# Fitting a nanobody to a beetle lectin

The surface this nanobody covers is a patch of strands and loops that includes the very end of the target's chain. That target is a galactose-binding lectin from Tenebrioninae, a group of darkling beetles.

Target sequence: MNSCPPSCCCHPHYRRIEKCTVIAQIYQKCVPQPRNRVVIVNPQTCMVLDASQYQVKLQTYTGCPTQLWWLECTQNGNFLIVNVANGKVLDIEGGAKSCARLITFEKHGRANQQWRIDSCDSTLVNPCTNLAMDVDKGVMYEGQGLIAYPKHGKINQKFCIQFN

Starting nanobody: QVQLVESGGGLVQAGGSLRLSCGASGTSYTILMAGWYRQASGKQRELVASILLSGNTHYADSVKGRFTISRDNAKNTVYLQMNSLKPEDTAVYYCKAALRSPSGGGAYWGQGTQVTVSS

Predicted starting complex, target first:
């Protein structure tokens, strides 16, 4: 099983790590937390993940529970990403395969529900396959669906987790 | 009753600087994230810079190295420092912020402030 250290590495802008300390502390500790509610933000658009529909979508922030999540540590140091509104977890539909939709699904904790936070490039990655959370087609409009796609780190794969 | 108030716009010669401010009024709200957007006459509104509660920032390619977004959480205020201004930076600049309160949240726009850069 691949390790997922959160260390930000080597970019001239890495000093931003101090500002993301809360997320890195959660990841580094991987201990039971109070169910702190977070939003998952694409920083280029300031839109957030929303689970009001079957496929998770990028939407304008409203503060509704469909846009709120909490992170649950797994035994191997990855995270399940649990939606506040429905209690389900972020899931790569049909197993961890490329171009599959991101949905919320009943928790089972298998590989297609596990995520690592790569803080150096601000990506959320399925550690088994290295598929990243991705705004479909690279089009950053409200309502655009999320998919799993080979990691490339471009703007449509940039996400920050932030306390709500 | 949440209201975003922008200030700091005006007329400036090319090469000059301006500092825009955006504050949320009347409130116990927290700015979770904010962005500065601009709309030049006849064009679509575009993101200039964004900042998260954590301090993480993002910039449009056209302003990298010249503009700096920052925030003062104690004052519930977001700033845009604009240096080395060019005529193509002329636009109405809008603040957009996602605000959280104990009772919920929402995203809000300011009314805009004109920035004009003369050659």
């Amino acid at each position: 099983m691949n390790s997922c250290p959160p260390s930000c590495c080597c970019h001239p802008h890495y000093r931003r790590i101090e500002k993301c300390t809360v997320i890195a502390q959660i990841y580094q500790k991987c201990v039971p937390q109070p169910r702190n509610r977070v939003v998952i933000v694409n920083p280029q658009t300031c839109m957030v993940l929303d689970a009001s529909q079957y496929q998770v979508k990028l939407q304008t922030y409203t503060g509704c529970p469909t846009q709120l999540w909490w992170l649950e540590c797994t035994q191997n140091g990855n995270f399940l990403i649990v939606n506040v509104a429905n209690g389900k977890v972020l899931d790569i539909e049909g197993g961890a395969k490329s171009c599959a939709r991101l949905i919320t699904f009943e928790k089972h904790g298998r590989a297609n529900q596990q995520w690592r936070i790569d803080s150096c490039d601000s990506t959320l990655v399925n550690p088994c396959t290295n598929l990243a959370m991705d705004v479909d087609k690279g089009v950053m409009y409200e309502g655009q669906g999320l998919i799993a796609y080979p990691k490339h780190g471009k703007i449509n794969q940039k996400f920050c987790i932030q306390f709500n | 009753q949440v209201q975003l108030v922008e200030s700091g716009g005006g007329l400036v010669q090319a090469g000059g600087s301006l500092r825009l401010s955006c504050g949320a009024s009347g409130t116990s709200y927290t700015i979770l994230m904010a962005g500065w957007y601009r709309q030049a006459s006849g064009k679509q509104r575009e993101l200039v810079a964004s900042i998260l509660l954590s301090g993480n920032t993002h910039y449009a390619d056209s302003v990298k190295g010249r503009f700096t977004i920052s925030r003062d959480n104690a004052k519930n205020t977001v700033y845009l420092q604009m240096n080395s201004l060019k005529p193509e930076d002329t636009a109405v600049y809008y603040c957009k912020a996602a605000l959280r309160s104990p009772s919920g949240g929402g995203a809000y726009w300011g009314q805009g402030t004109q920035v004009t850069v003369s050659s």

All structures here are computer models, and the binding effects are predicted from them rather than measured. Numbering runs sequentially along each chain, with no antibody scheme.

The nanobody begins with all three binding loops (CDR1, CDR2 and CDR3) against the lectin. Each variant makes substitutions in the working design, the best nanobody so far.

## 1. Position 98

In CDR3, A98 rests against the target's Y61. Could A to I at position 98 boost affinity?

No, predicted binding falls sharply. The variant has no reliable modelled placement, so its contacts are unknown, but isoleucine may be too bulky beside that ring.

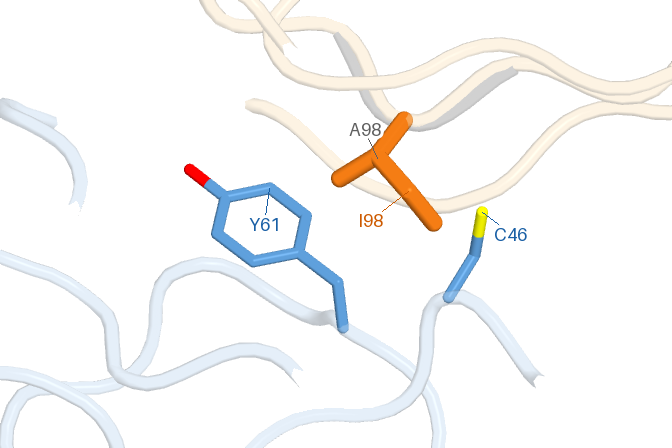
A to I at position 98, overlaid on the earlier pose, with the old side chain gray, the new one orange and target residues C46 and Y61 blue. Dashes in these pictures mark polar contacts in a single prediction; only those that persist from model to model count as bonds in the text.

## 2. Positions 53 and 54

In CDR2, L53 meets the target's Q162 through packing and a backbone hydrogen bond, while S54 grazes the target's K19 and Q162. How do L to I at position 53 and S to N at position 54 change binding?

They are predicted to erode it badly. No convincing complex emerges, and neither substitution can be blamed individually.

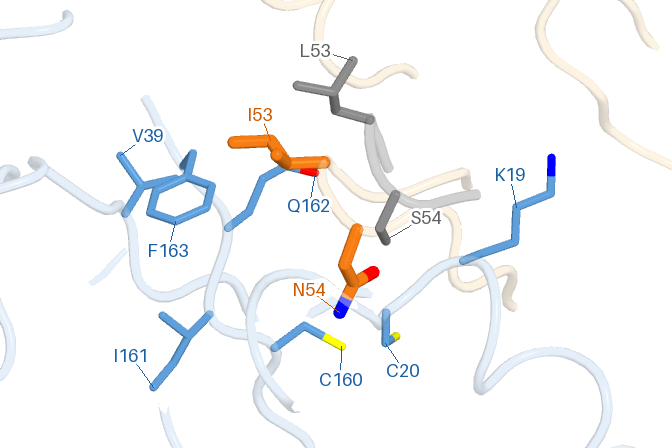
L to I at position 53 and S to N at position 54, overlaid on the earlier pose near target K19 and Q162.

## 3. Position 100

CDR3's R100 lies against the target's last residue, N164, and hydrogen-bonds to its backbone. Does R to N at position 100 send binding up, down or nowhere?

Far down, by prediction, leaving the placement uncertain. Asparagine may be too short, and it lacks the positive charge that could suit the chain's end.

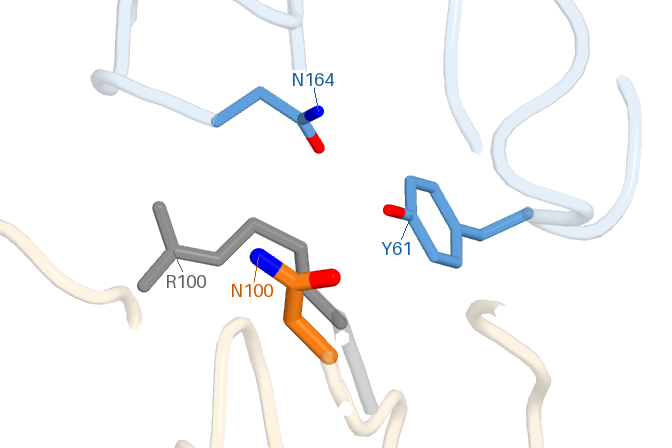
R to N at position 100, overlaid on the earlier pose near target Y61 and N164.

## 4. Position 106

G106 in CDR3 only brushes the target's Y61 and T62. Could G to N at position 106 strengthen binding?

No, binding is expected to be much weaker. No dependable pose is available, but the loop may need glycine's flexibility or small size.

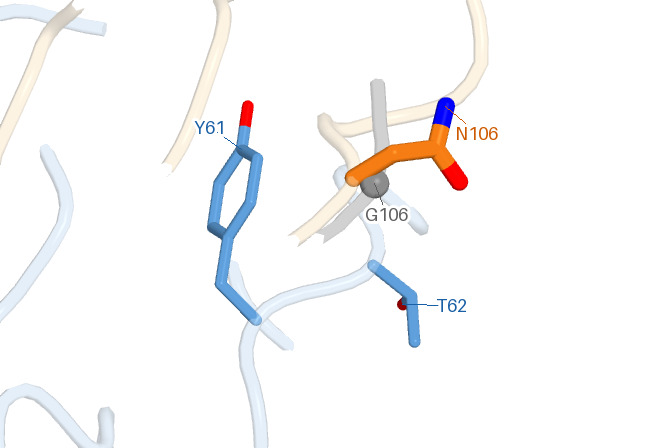
G to N at position 106, overlaid on the earlier pose near target Y61 and T62.

## 5. Position 54

CDR2's S54 scarcely reaches the target's K19 and Q162. What does S to Y at position 54 do?

It boosts predicted binding and enters the working design. Tyrosine packs against the target's K19, I23 and Q162, probably covering surface that serine leaves exposed. Meanwhile, the nanobody's H58 loses contact with the target's P43.

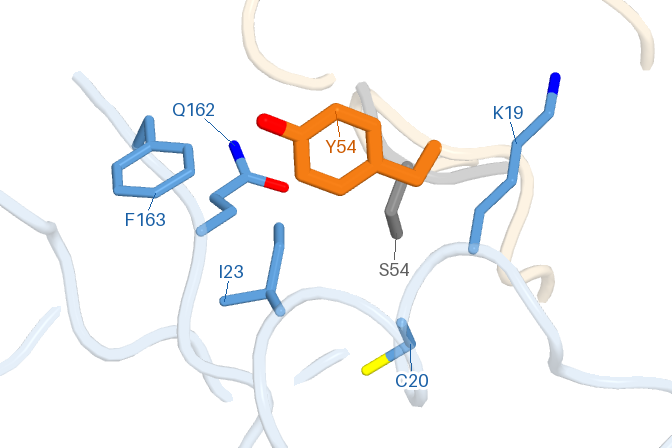
S to Y at position 54, with target K19, I23 and Q162.

## 6. Positions 54 and 58

Y54 now covers the target's K19, I23 and Q162, and H58, also in CDR2, meets the target's Q44 and I155. With Y to E at position 54 and H to S at position 58, is binding up, down or flat?

Steeply down in the model. E54 only skims the target's V22, Q162 and F163, while S58 hydrogen-bonds to the target's Q44. One hydrogen bond apparently cannot replace the packing of two rings.

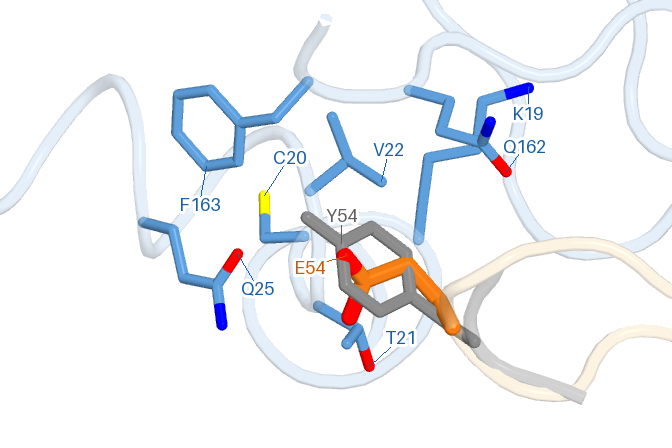
Y to E at position 54, with target K19, V22, Q162 and F163.

## 7. Positions 33 and 105

CDR1's M33 nestles against the target's V41, C46 and Y61, and CDR3's G105 grazes the target's Y61 and T62. Could M to R at position 33 with G to V at position 105 raise affinity?

No, predicted affinity drops heavily, with no trustworthy pose. A charge in a hydrophobic patch, a stiffer loop or both could be responsible.

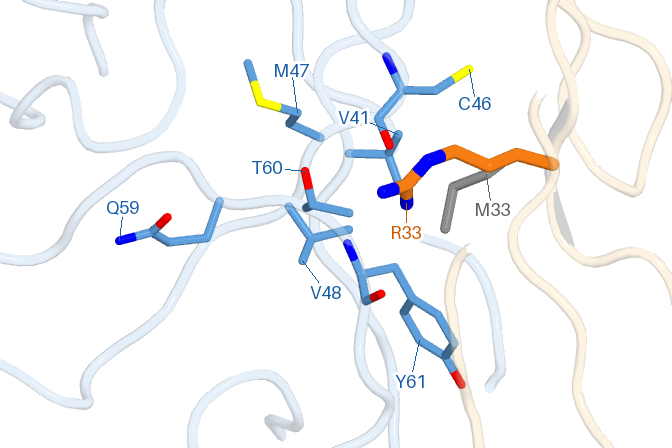
M to R at position 33, overlaid on the earlier pose near target V41, C46 and Y61.

## 8. Positions 52 and 54

In CDR2, L52 touches the target's V41, P43 and C160, and Y54 the target's K19, I23 and Q162. How do L to W at position 52 and Y to W at position 54 affect binding?

They greatly weaken computed binding, and the nanobody finds no clear placement. Two tryptophans may overcrowd the interface, though either could be the problem alone.

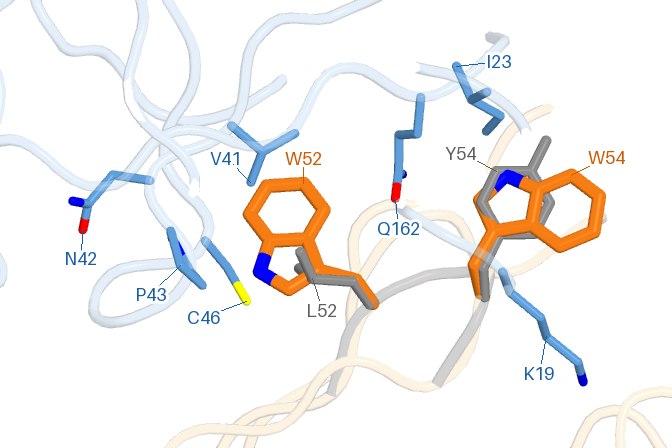
L to W at position 52 and Y to W at position 54, overlaid on the earlier pose near target K19, I23, V41 and P43.

## 9. Position 58

CDR2's H58 sits against the target's Q44 and I155. Which way does H to F at position 58 move binding?

Up, the model predicts, and the working design keeps it. Phenylalanine has the same partners, and the nanobody's N56 gains contact with the target's C160. A less polar ring plausibly suits the neighboring isoleucine better.

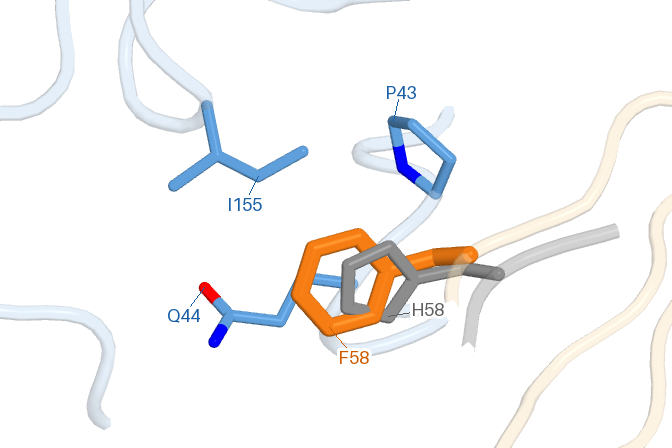
H to F at position 58, with target P43, Q44 and I155.

## 10. Position 53

CDR2's L53 makes a backbone hydrogen bond to the target's Q162. Could L to S at position 53 tighten binding?

No, predicted binding declines. Serine keeps that bond and adds another to the same residue. The nanobody's Y37 and F58 also gain contacts, but its L52 leaves the target's V41 and P43, and its N56 leaves the target's C160. This mixed exchange does not clearly explain the decline.

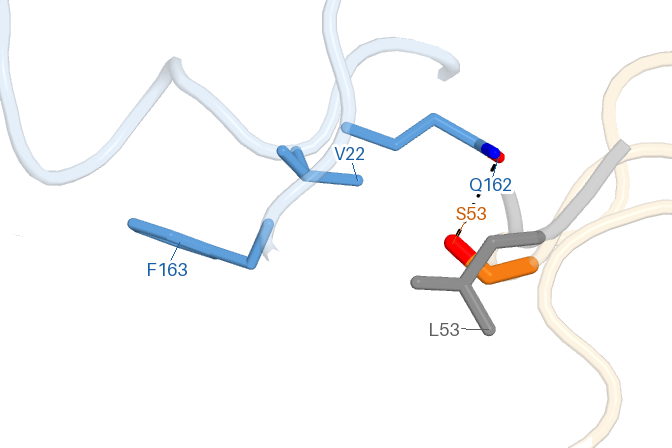
L to S at position 53, with target V22, Q162 and F163.

## 11. Positions 54 and 56

In the working design's CDR2, Y54 now packs only against the target's Q162, and N56 against the target's C160. What follows from Y to D at position 54 and N to R at position 56?

Predicted binding improves, and both carry forward. D54 hardly touches the target's Q162, while R56 packs against the target's C160 and hydrogen-bonds to the target's I161 backbone.

The pose also shifts. The nanobody's framework residue Y37 bonds to the target's Q44 backbone, F58 trades the target's Q44 for P43 and C160, and L52 loses the target's V41 and P43. Arginine's reach may help, but this pair does not isolate it.

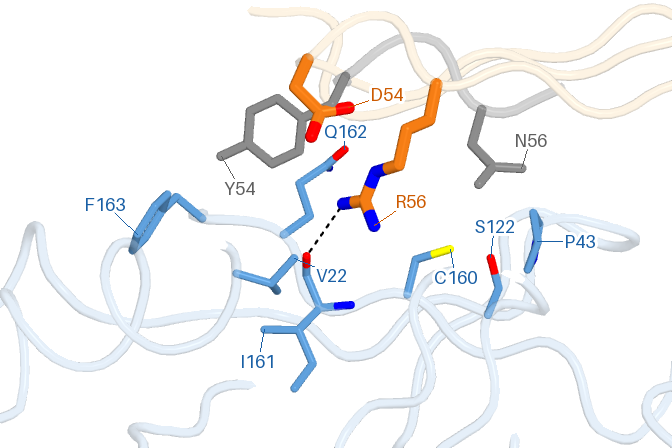
Y to D at position 54 and N to R at position 56, with target C160, I161 and Q162.

## 12. Position 56

CDR2's R56 holds the target's C160 and I161 backbone. Does binding rise, fall or hold with R to Y at position 56?

It is predicted to fall a long way. Tyrosine packs against the target's P43 and C160 without the hydrogen bond, and the nanobody's F58 swaps the target's C160 for Q44. Arginine's bond to the backbone may be hard to replace with packing.

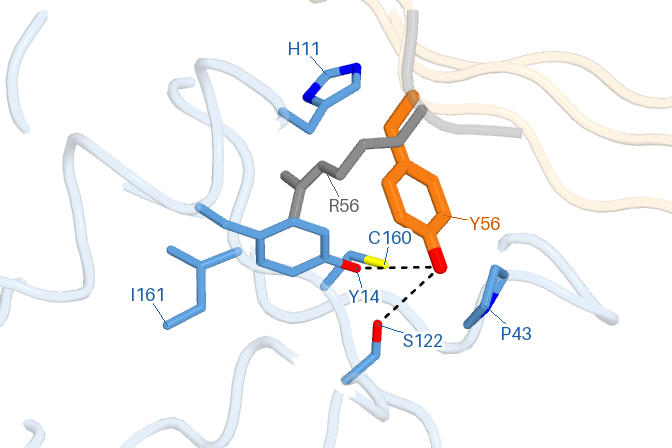
R to Y at position 56, with target P43, C160 and I161.

## 13. Position 58

CDR2's F58 leans on the target's P43 and C160. Could F to R at position 58 improve affinity?

No, expected affinity is far lower, and the pose is unresolved. These nonpolar partners probably prefer a hydrophobic ring to a flexible, charged chain.

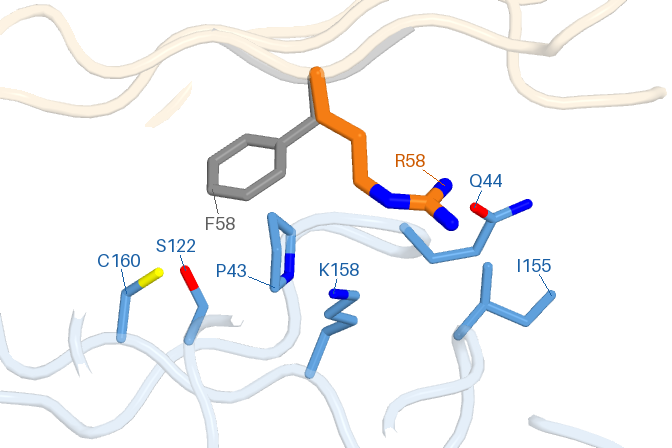
F to R at position 58, overlaid on the earlier pose near target P43, K158 and C160.

## 14. Position 32

CDR1's L32 contacts the target's Y61 and N164, and its backbone hydrogen-bonds to the target's Q162. How does L to T at position 32 change binding?

It severely erodes predicted binding, leaving no credible placement. Threonine may be too short and polar to span those residues.

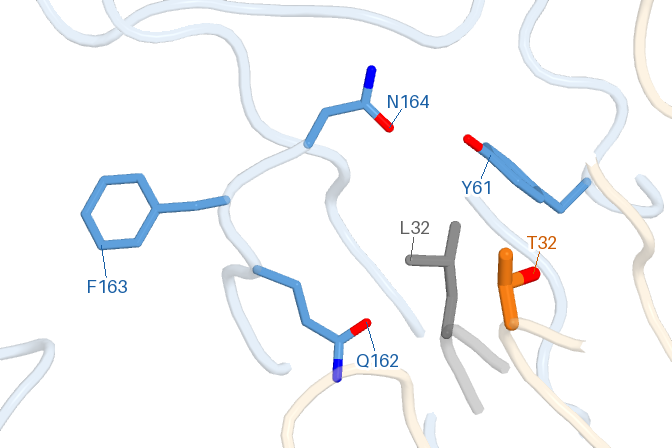
L to T at position 32, with target Y61, Q162 and N164.

## 15. Position 105

CDR3's G105 lightly touches the target's Y61 and T62. Is binding up, down or flat with G to V at position 105 alone?

Sharply down in the prediction, without a settled pose. Valine may crowd or strain the loop. Since it does this much damage alone, variant 7 says little about arginine at position 33.

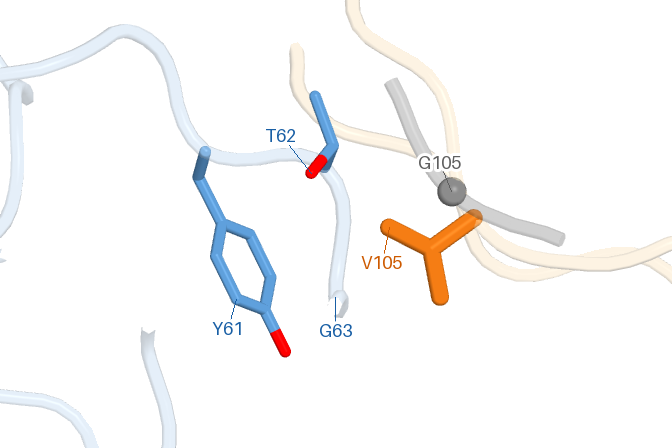
G to V at position 105, with target Y61, T62 and G63.

## The resulting design

Variant 11 is the best overall, with a confidently modelled interface and far better predicted binding than the start. It carries S to D at position 54, N to R at position 56 and H to F at position 58.

Final nanobody: QVQLVESGGGLVQAGGSLRLSCGASGTSYTILMAGWYRQASGKQRELVASILLDGRTFYADSVKGRFTISRDNAKNTVYLQMNSLKPEDTAVYYCKAALRSPSGGGAYWGQGTQVTVSS

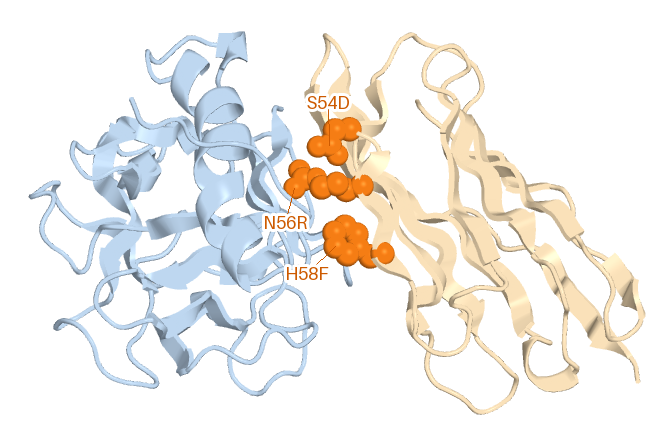
The final complex, with the target pale blue, the nanobody pale orange and its changed side chains as orange spheres.

## What this lectin wants from a binder

The predictions favor hydrophobic packing around the target's Y61, supplied by the nanobody's L32, M33 and small A98. A second patch, the target's P43 and C160, suits a nonpolar ring at nanobody position 58, with L52 alongside.

They also favor long hydrogen-bond donors at positions 56 and 100, where arginines reach the target's backbone at I161 and N164. The nanobody's Y37, S50 and K96 bond to the backbone of the target's P43 to T45 loop, while the backbones of its L32 and L53 hold the target's Q162. Position 54 depends on context: tyrosine helps alone, and aspartate works alongside R56.

The models argue against extra bulk at 98, shorter polar residues at 32, 53 or 100, tyrosine at 56, arginine at 58, and replacing the glycines at 105 and 106, even though they hardly touch the lectin.